Mutating a minibinder against a DRBM domain

The target is a DRBM domain-containing protein from Bilateria.

Target sequence: MDIKGALYSVLGKRKFGAPNYDVREERRGNRVNFRCELRVGGFDYVGFGNSKNKKDAQTNAARDFGTYLIREGKINASELPPLGMNGRRCGQWNMEI

Starting minibinder sequence: SSSPEAKAQLAAIKAQIEKLVKEGKLSEDDATAMRWRLEGYHKNNSPKEFTAVHKKFTEAANKGDVAAQKSIVMHL

All structures and outcomes here are predicted by computation, not measured by experiment.

1. Q: The binder's Lys43, in helix 2, hydrogen-bonds to the target's Asn20 and Tyr21 backbone, while its terminal Leu76 only grazes the target's Lys4 and Lys55. What does K43R + L76S do? A: Predicted affinity is far lower, and the starting sequence remains the working design. No reliable complex emerges, and this pair alone cannot show which mutation is responsible.

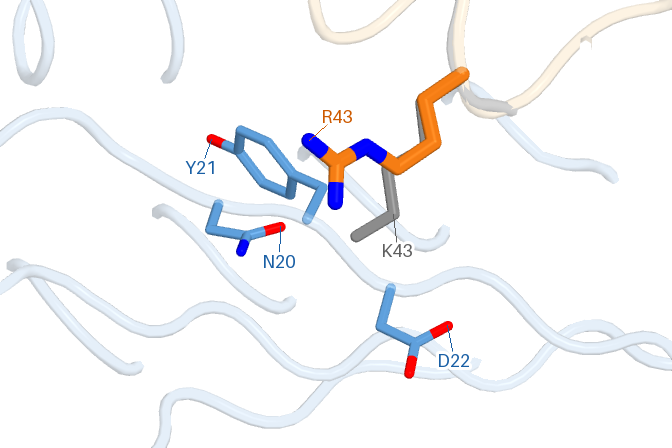
K43R overlaid on the earlier pose near target Asn20, Tyr21 and Asp22, with the old side chain gray, the new one orange and target residues blue. Dashes in these pictures mark polar contacts in a single prediction; some don't hold up in repeat predictions, and the text doesn't count them.

2. Q: What about K43R alone, changing only the binder's link to target Asn20 and Tyr21? A: The calculation strongly disfavors it and finds no convincing pose. Arginine keeps the positive charge, but its longer reach and broad, flat tip probably fit these hydrogen bonds less well than lysine's compact amine.

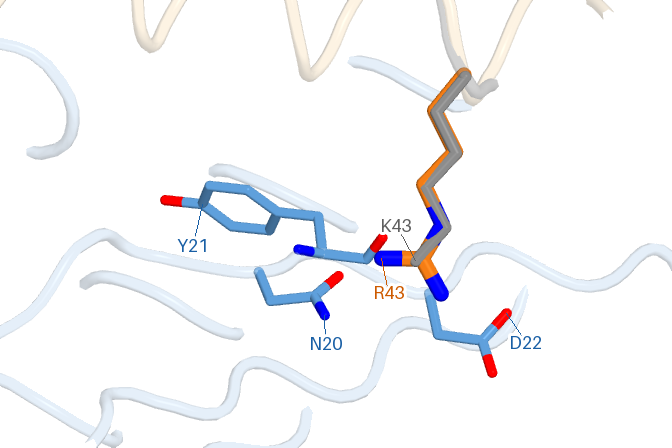
K43R overlaid on the earlier pose, beside target Asn20, Tyr21 and Asp22.

3. Q: Binder Leu76 ends the chain in a loop, just brushing target Lys4 and Lys55. How does L76F fare? A: It is far inferior by the score, with no dependable placement on the target. Leucine's faint contacts do not explain so large a loss.

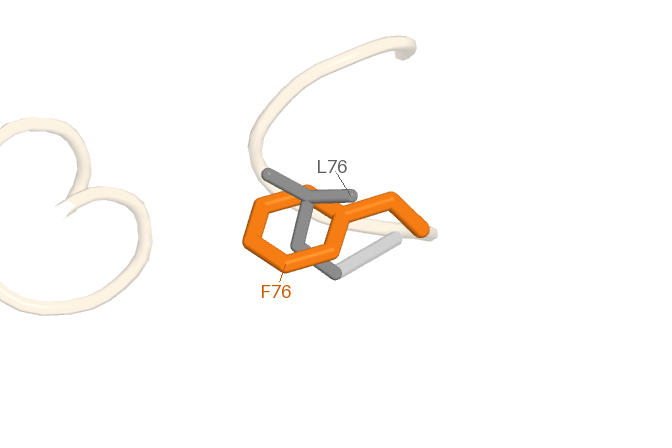
L76F overlaid on the earlier pose, with no target residue near enough to draw.

4. Q: K43E reverses the charge of the binder lysine that bonds to target Asn20 and Tyr21. What follows? A: It is predicted to diminish binding sharply, leaving the pose uncertain. Glutamate cannot donate lysine's hydrogen bonds and may be repelled by target Asp22. Taken with the arginine result, this suggests that both chemistry and shape matter here.

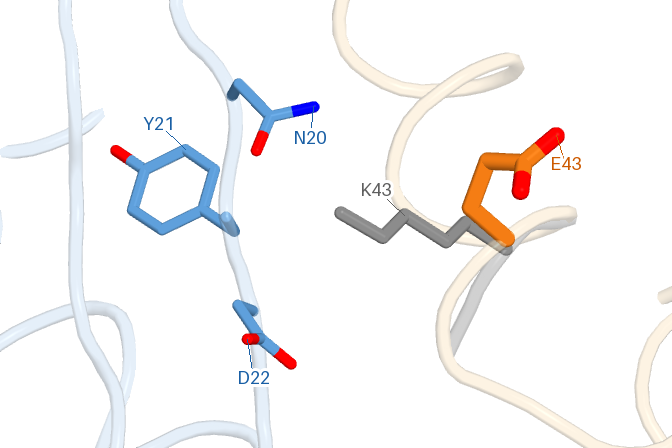
K43E with target Asn20, Tyr21 and Asp22.

5. Q: Binder Trp36, in helix 2, rests against target Tyr8, Leu11, Gly12, Ala18 and Pro19. What is the effect of W36N? A: It is expected to hurt badly, and the model settles on no clear complex. A small polar amide probably leaves bare the largely nonpolar patch that the indole ring covers.

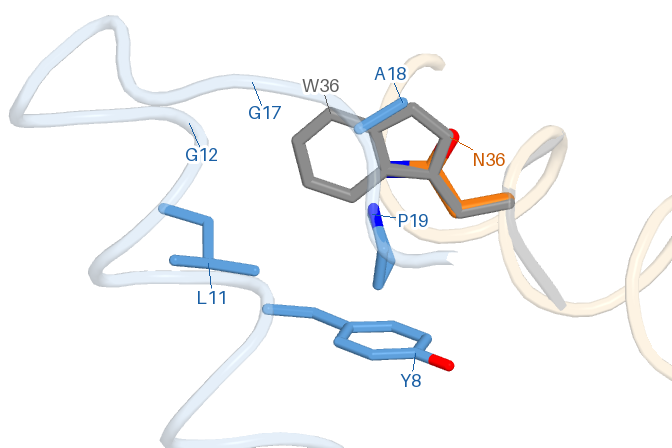
W36N overlaid on the earlier pose, among target Tyr8, Leu11, Gly12, Ala18 and Pro19.

6. Q: Next to Lys43 and its hydrogen bonds, binder Asn44 bonds to the backbone of target Tyr21 and Val23, packs against Val23, and reaches target Lys54 through its own backbone. How does K43Y + N44S compare? A: Predicted affinity falls a long way, with no trustworthy pose. Tyrosine lacks the amine and serine is shorter than asparagine, so either or both could break the bonds to this target strand.

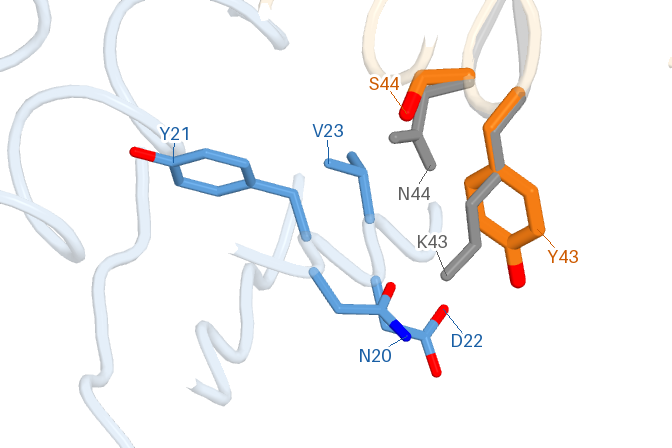
K43Y + N44S overlaid on the earlier pose, along target Asn20, Tyr21, Asp22 and Val23.

7. Q: N44H replaces just the binder amide that bonds to the backbone of target Tyr21 and Val23. What is the result? A: This design is heavily disfavored by the calculation, and its docking is unresolved. Asparagine can donate and accept hydrogen bonds at a spacing suited to an exposed strand edge, which histidine's ring probably cannot reproduce.

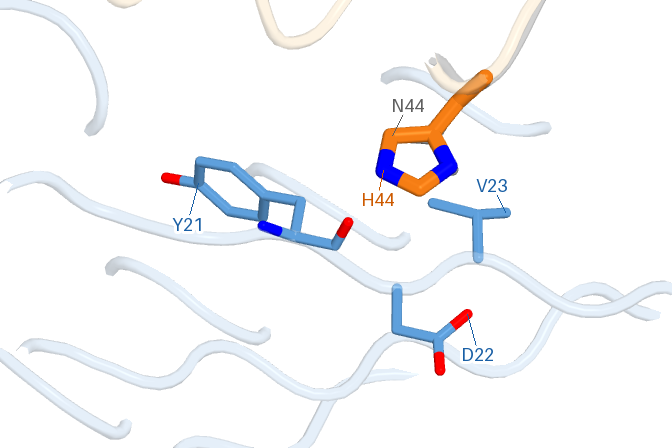
N44H overlaid on the earlier pose, near target Tyr21, Asp22 and Val23.

8. Q: Binder Arg37, in helix 2, forms a salt bridge with target Asp2 and leans on Tyr8, but sits near the like-charged Lys4. What does R37P do? A: The score ranks it far below the working design, and no firm pose appears. Proline gives up arginine's reach and probably distorts the helix right beside Trp36.

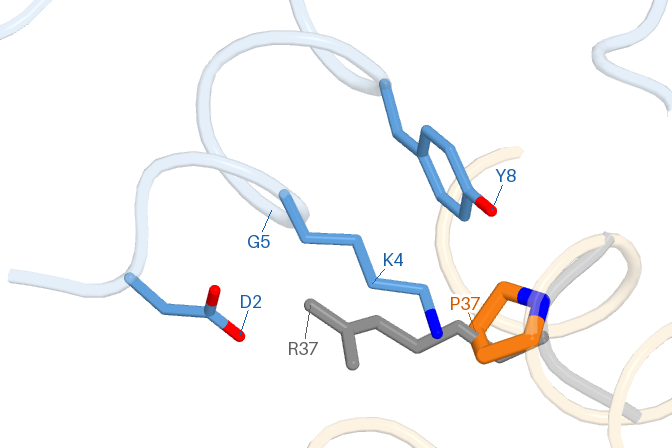
R37P overlaid on the earlier pose, facing target Asp2, Lys4, Gly5 and Tyr8.

9. Q: R37D puts a negative charge where binder Arg37 lies between target Asp2 and Lys4, against Tyr8. How does it fare? A: It is predicted to diminish binding greatly, without a credible complex. Aspartate may be too short to pair with Lys4 or cover Tyr8, and it is a poor helix former.

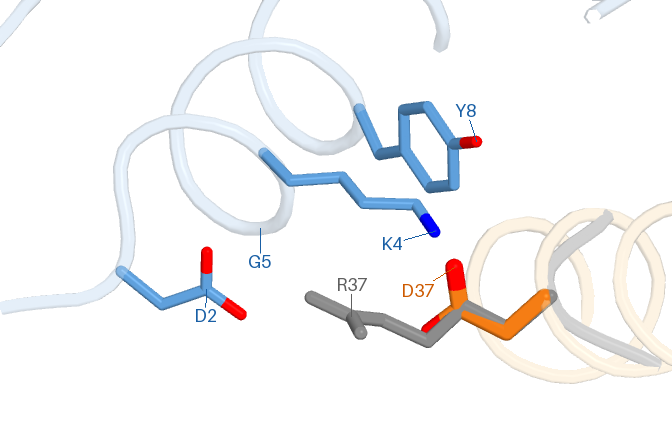
R37D overlaid on the earlier pose, facing target Asp2, Lys4, Gly5 and Tyr8.

10. Q: Binder Trp36 spans the target patch from Tyr8 to Pro19. What happens with W36I, another nonpolar side chain? A: Predicted affinity is much lower, and the binder finds no assured position. Since asparagine fares similarly, the patch seems to need tryptophan's broad surface, beyond hydrophobicity alone.

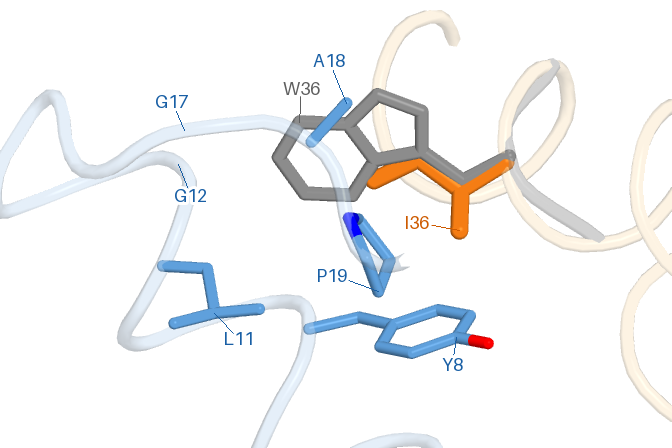
W36I overlaid on the earlier pose, among target Tyr8, Leu11, Gly12, Ala18 and Pro19.

11. Q: Binder Asp29, earlier in helix 2, has no consistent contact with the target. What does D29L change? A: The calculation favors it, so it becomes the working design. Leu29 packs against target Gly12 and Lys13, and binder Lys43 gains a salt bridge with target Asp22. A nonpolar side chain plausibly suits the exposed glycine and lysine's hydrocarbon stem, though removing the aspartate may itself contribute.

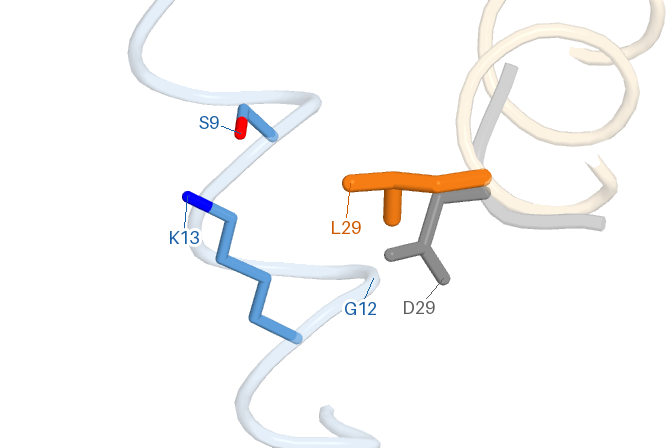
D29L with target Ser9, Gly12 and Lys13.

12. Q: With Leu29 in place, binder Arg37 pairs with target Asp2 and packs against Tyr8 and the like-charged Lys4. How does R37E compare? A: Predicted affinity is about the same, and the working design keeps arginine. Glu37 forms a salt bridge with Lys4 and still touches Tyr8, while binder Leu76 loses a backbone hydrogen bond to Lys4. One ion pair apparently substitutes for another. Glutamate's extra length may explain the contrast with aspartate, although that design lacks Leu29.

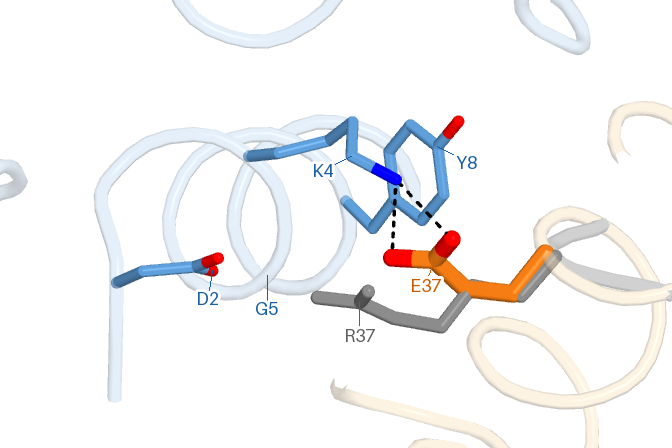
R37E with target Asp2, Lys4, Gly5 and Tyr8.

13. Q: R37K keeps the positive charge with which binder Arg37 meets target Asp2, beside Lys4 and Tyr8. What is the outcome? A: It is expected to hurt considerably. Lys37 still packs against Tyr8 but loses the Asp2 salt bridge, and binder Leu76 again loses its bond to Lys4. Repulsion from Lys4 with no compensating ion pair is the likely cost.

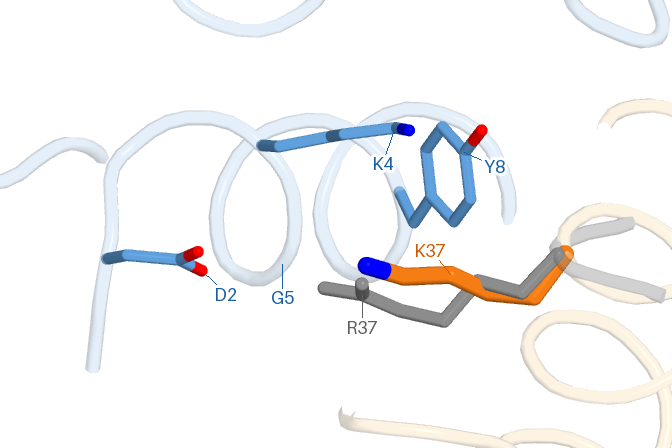
R37K with target Asp2, Lys4, Gly5 and Tyr8.

14. Q: Binder Ala33, in helix 2, only skims target Tyr8, and Met74, in helix 4, makes no lasting target contact. What does A33F + M74W do? A: The pair is markedly inferior by the score and yields no reliable pose. The large rings might crowd the interface or disturb the binder's fold, but their effects cannot be separated.

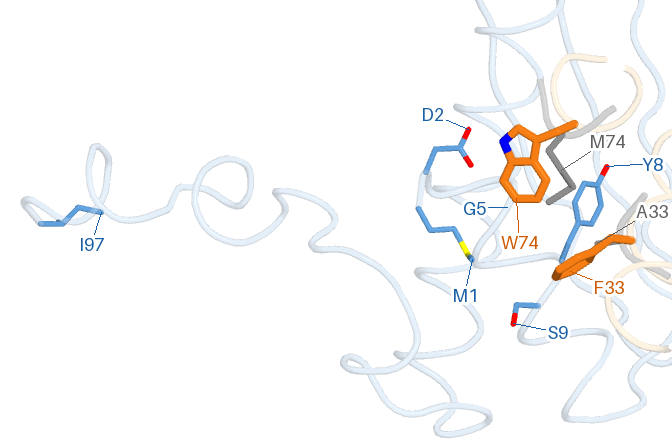
A33F + M74W, with target residues including Asp2, Gly5, Tyr8, Ser9 and Ile97.

15. Q: Binder Leu29 lies against target Gly12 and Lys13, and Ala33 lightly meets Tyr8. How does L29V + A33H fare? A: It is predicted to boost binding, and both mutations enter the working design. His33 packs against target Tyr8 and Ser9 and hydrogen-bonds to the Tyr8 backbone. Val29 has no stable target contact, and binder Trp36 no longer packs against Gly12. Histidine's polar ring may outweigh these losses, but neither mutation is tested alone.

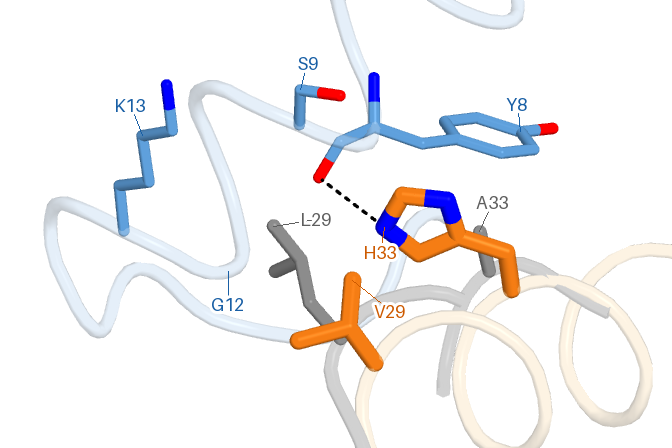
L29V + A33H with target Tyr8, Ser9, Gly12 and Lys13.

16. Q: Binder Gly40 sits in helix 2 between Trp36 and Lys43, without any persistent target contact. What does G40N do? A: Predicted affinity is higher, and the mutation is kept. Asn40 hydrogen-bonds to target Tyr8 and the backbone of Pro19 and Tyr21, and packs against Tyr21. Binder Trp36 regains Gly12, while His33 picks up target Gly5 but gives up Ser9 and its bond to the Tyr8 backbone. The amide probably fills a gap and satisfies polar groups that glycine cannot reach.

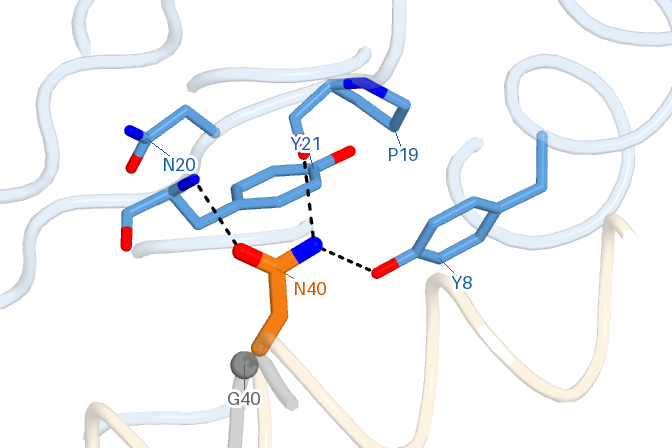
G40N with target Tyr8, Pro19, Asn20 and Tyr21.

The best design overall carries D29V + A33H + G40N relative to the start. It is far superior by the score, and its interface is predicted with confidence.

Final sequence: SSSPEAKAQLAAIKAQIEKLVKEGKLSEVDATHMRWRLENYHKNNSPKEFTAVHKKFTEAANKGDVAAQKSIVMHL

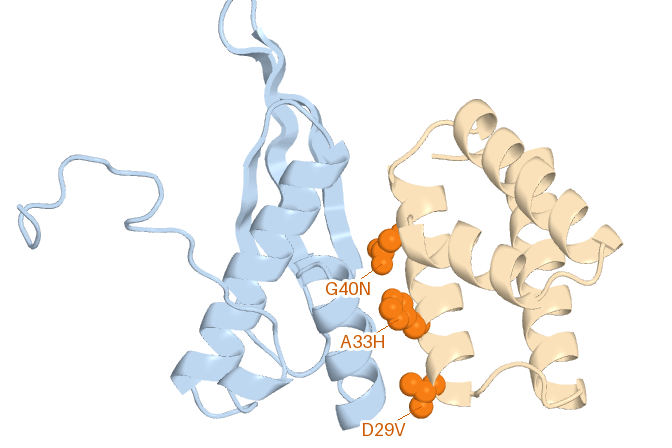
The final complex, with the target pale blue, the binder pale orange and side chains that differ from the start as orange spheres.

The predictions favor a binder whose helix 2 combines broad packing with precise hydrogen bonds. Position 36 calls for tryptophan over the target patch from Tyr8 to Pro19. Asn40, Lys43 and Asn44 supply polar groups for the target stretch from Pro19 to Val23, largely its backbone. Histidine at 33, paired with valine at 29, adds packing against target Gly5 and Tyr8, and leucine at 29 is favored over aspartate. Position 37 accepts arginine or glutamate, both long enough to lie against Tyr8, although the final model no longer shows the Asp2 salt bridge. At the binder's end, His75 and Leu76 make backbone hydrogen bonds to target Lys55 and Lys4, respectively.

The calculations argue against shrinking Trp36, replacing Lys43 or Asn44 even with similar residues, and placing proline, aspartate or lysine at 37. They also disfavor phenylalanine at 76 and the combination of Phe33 with Trp74.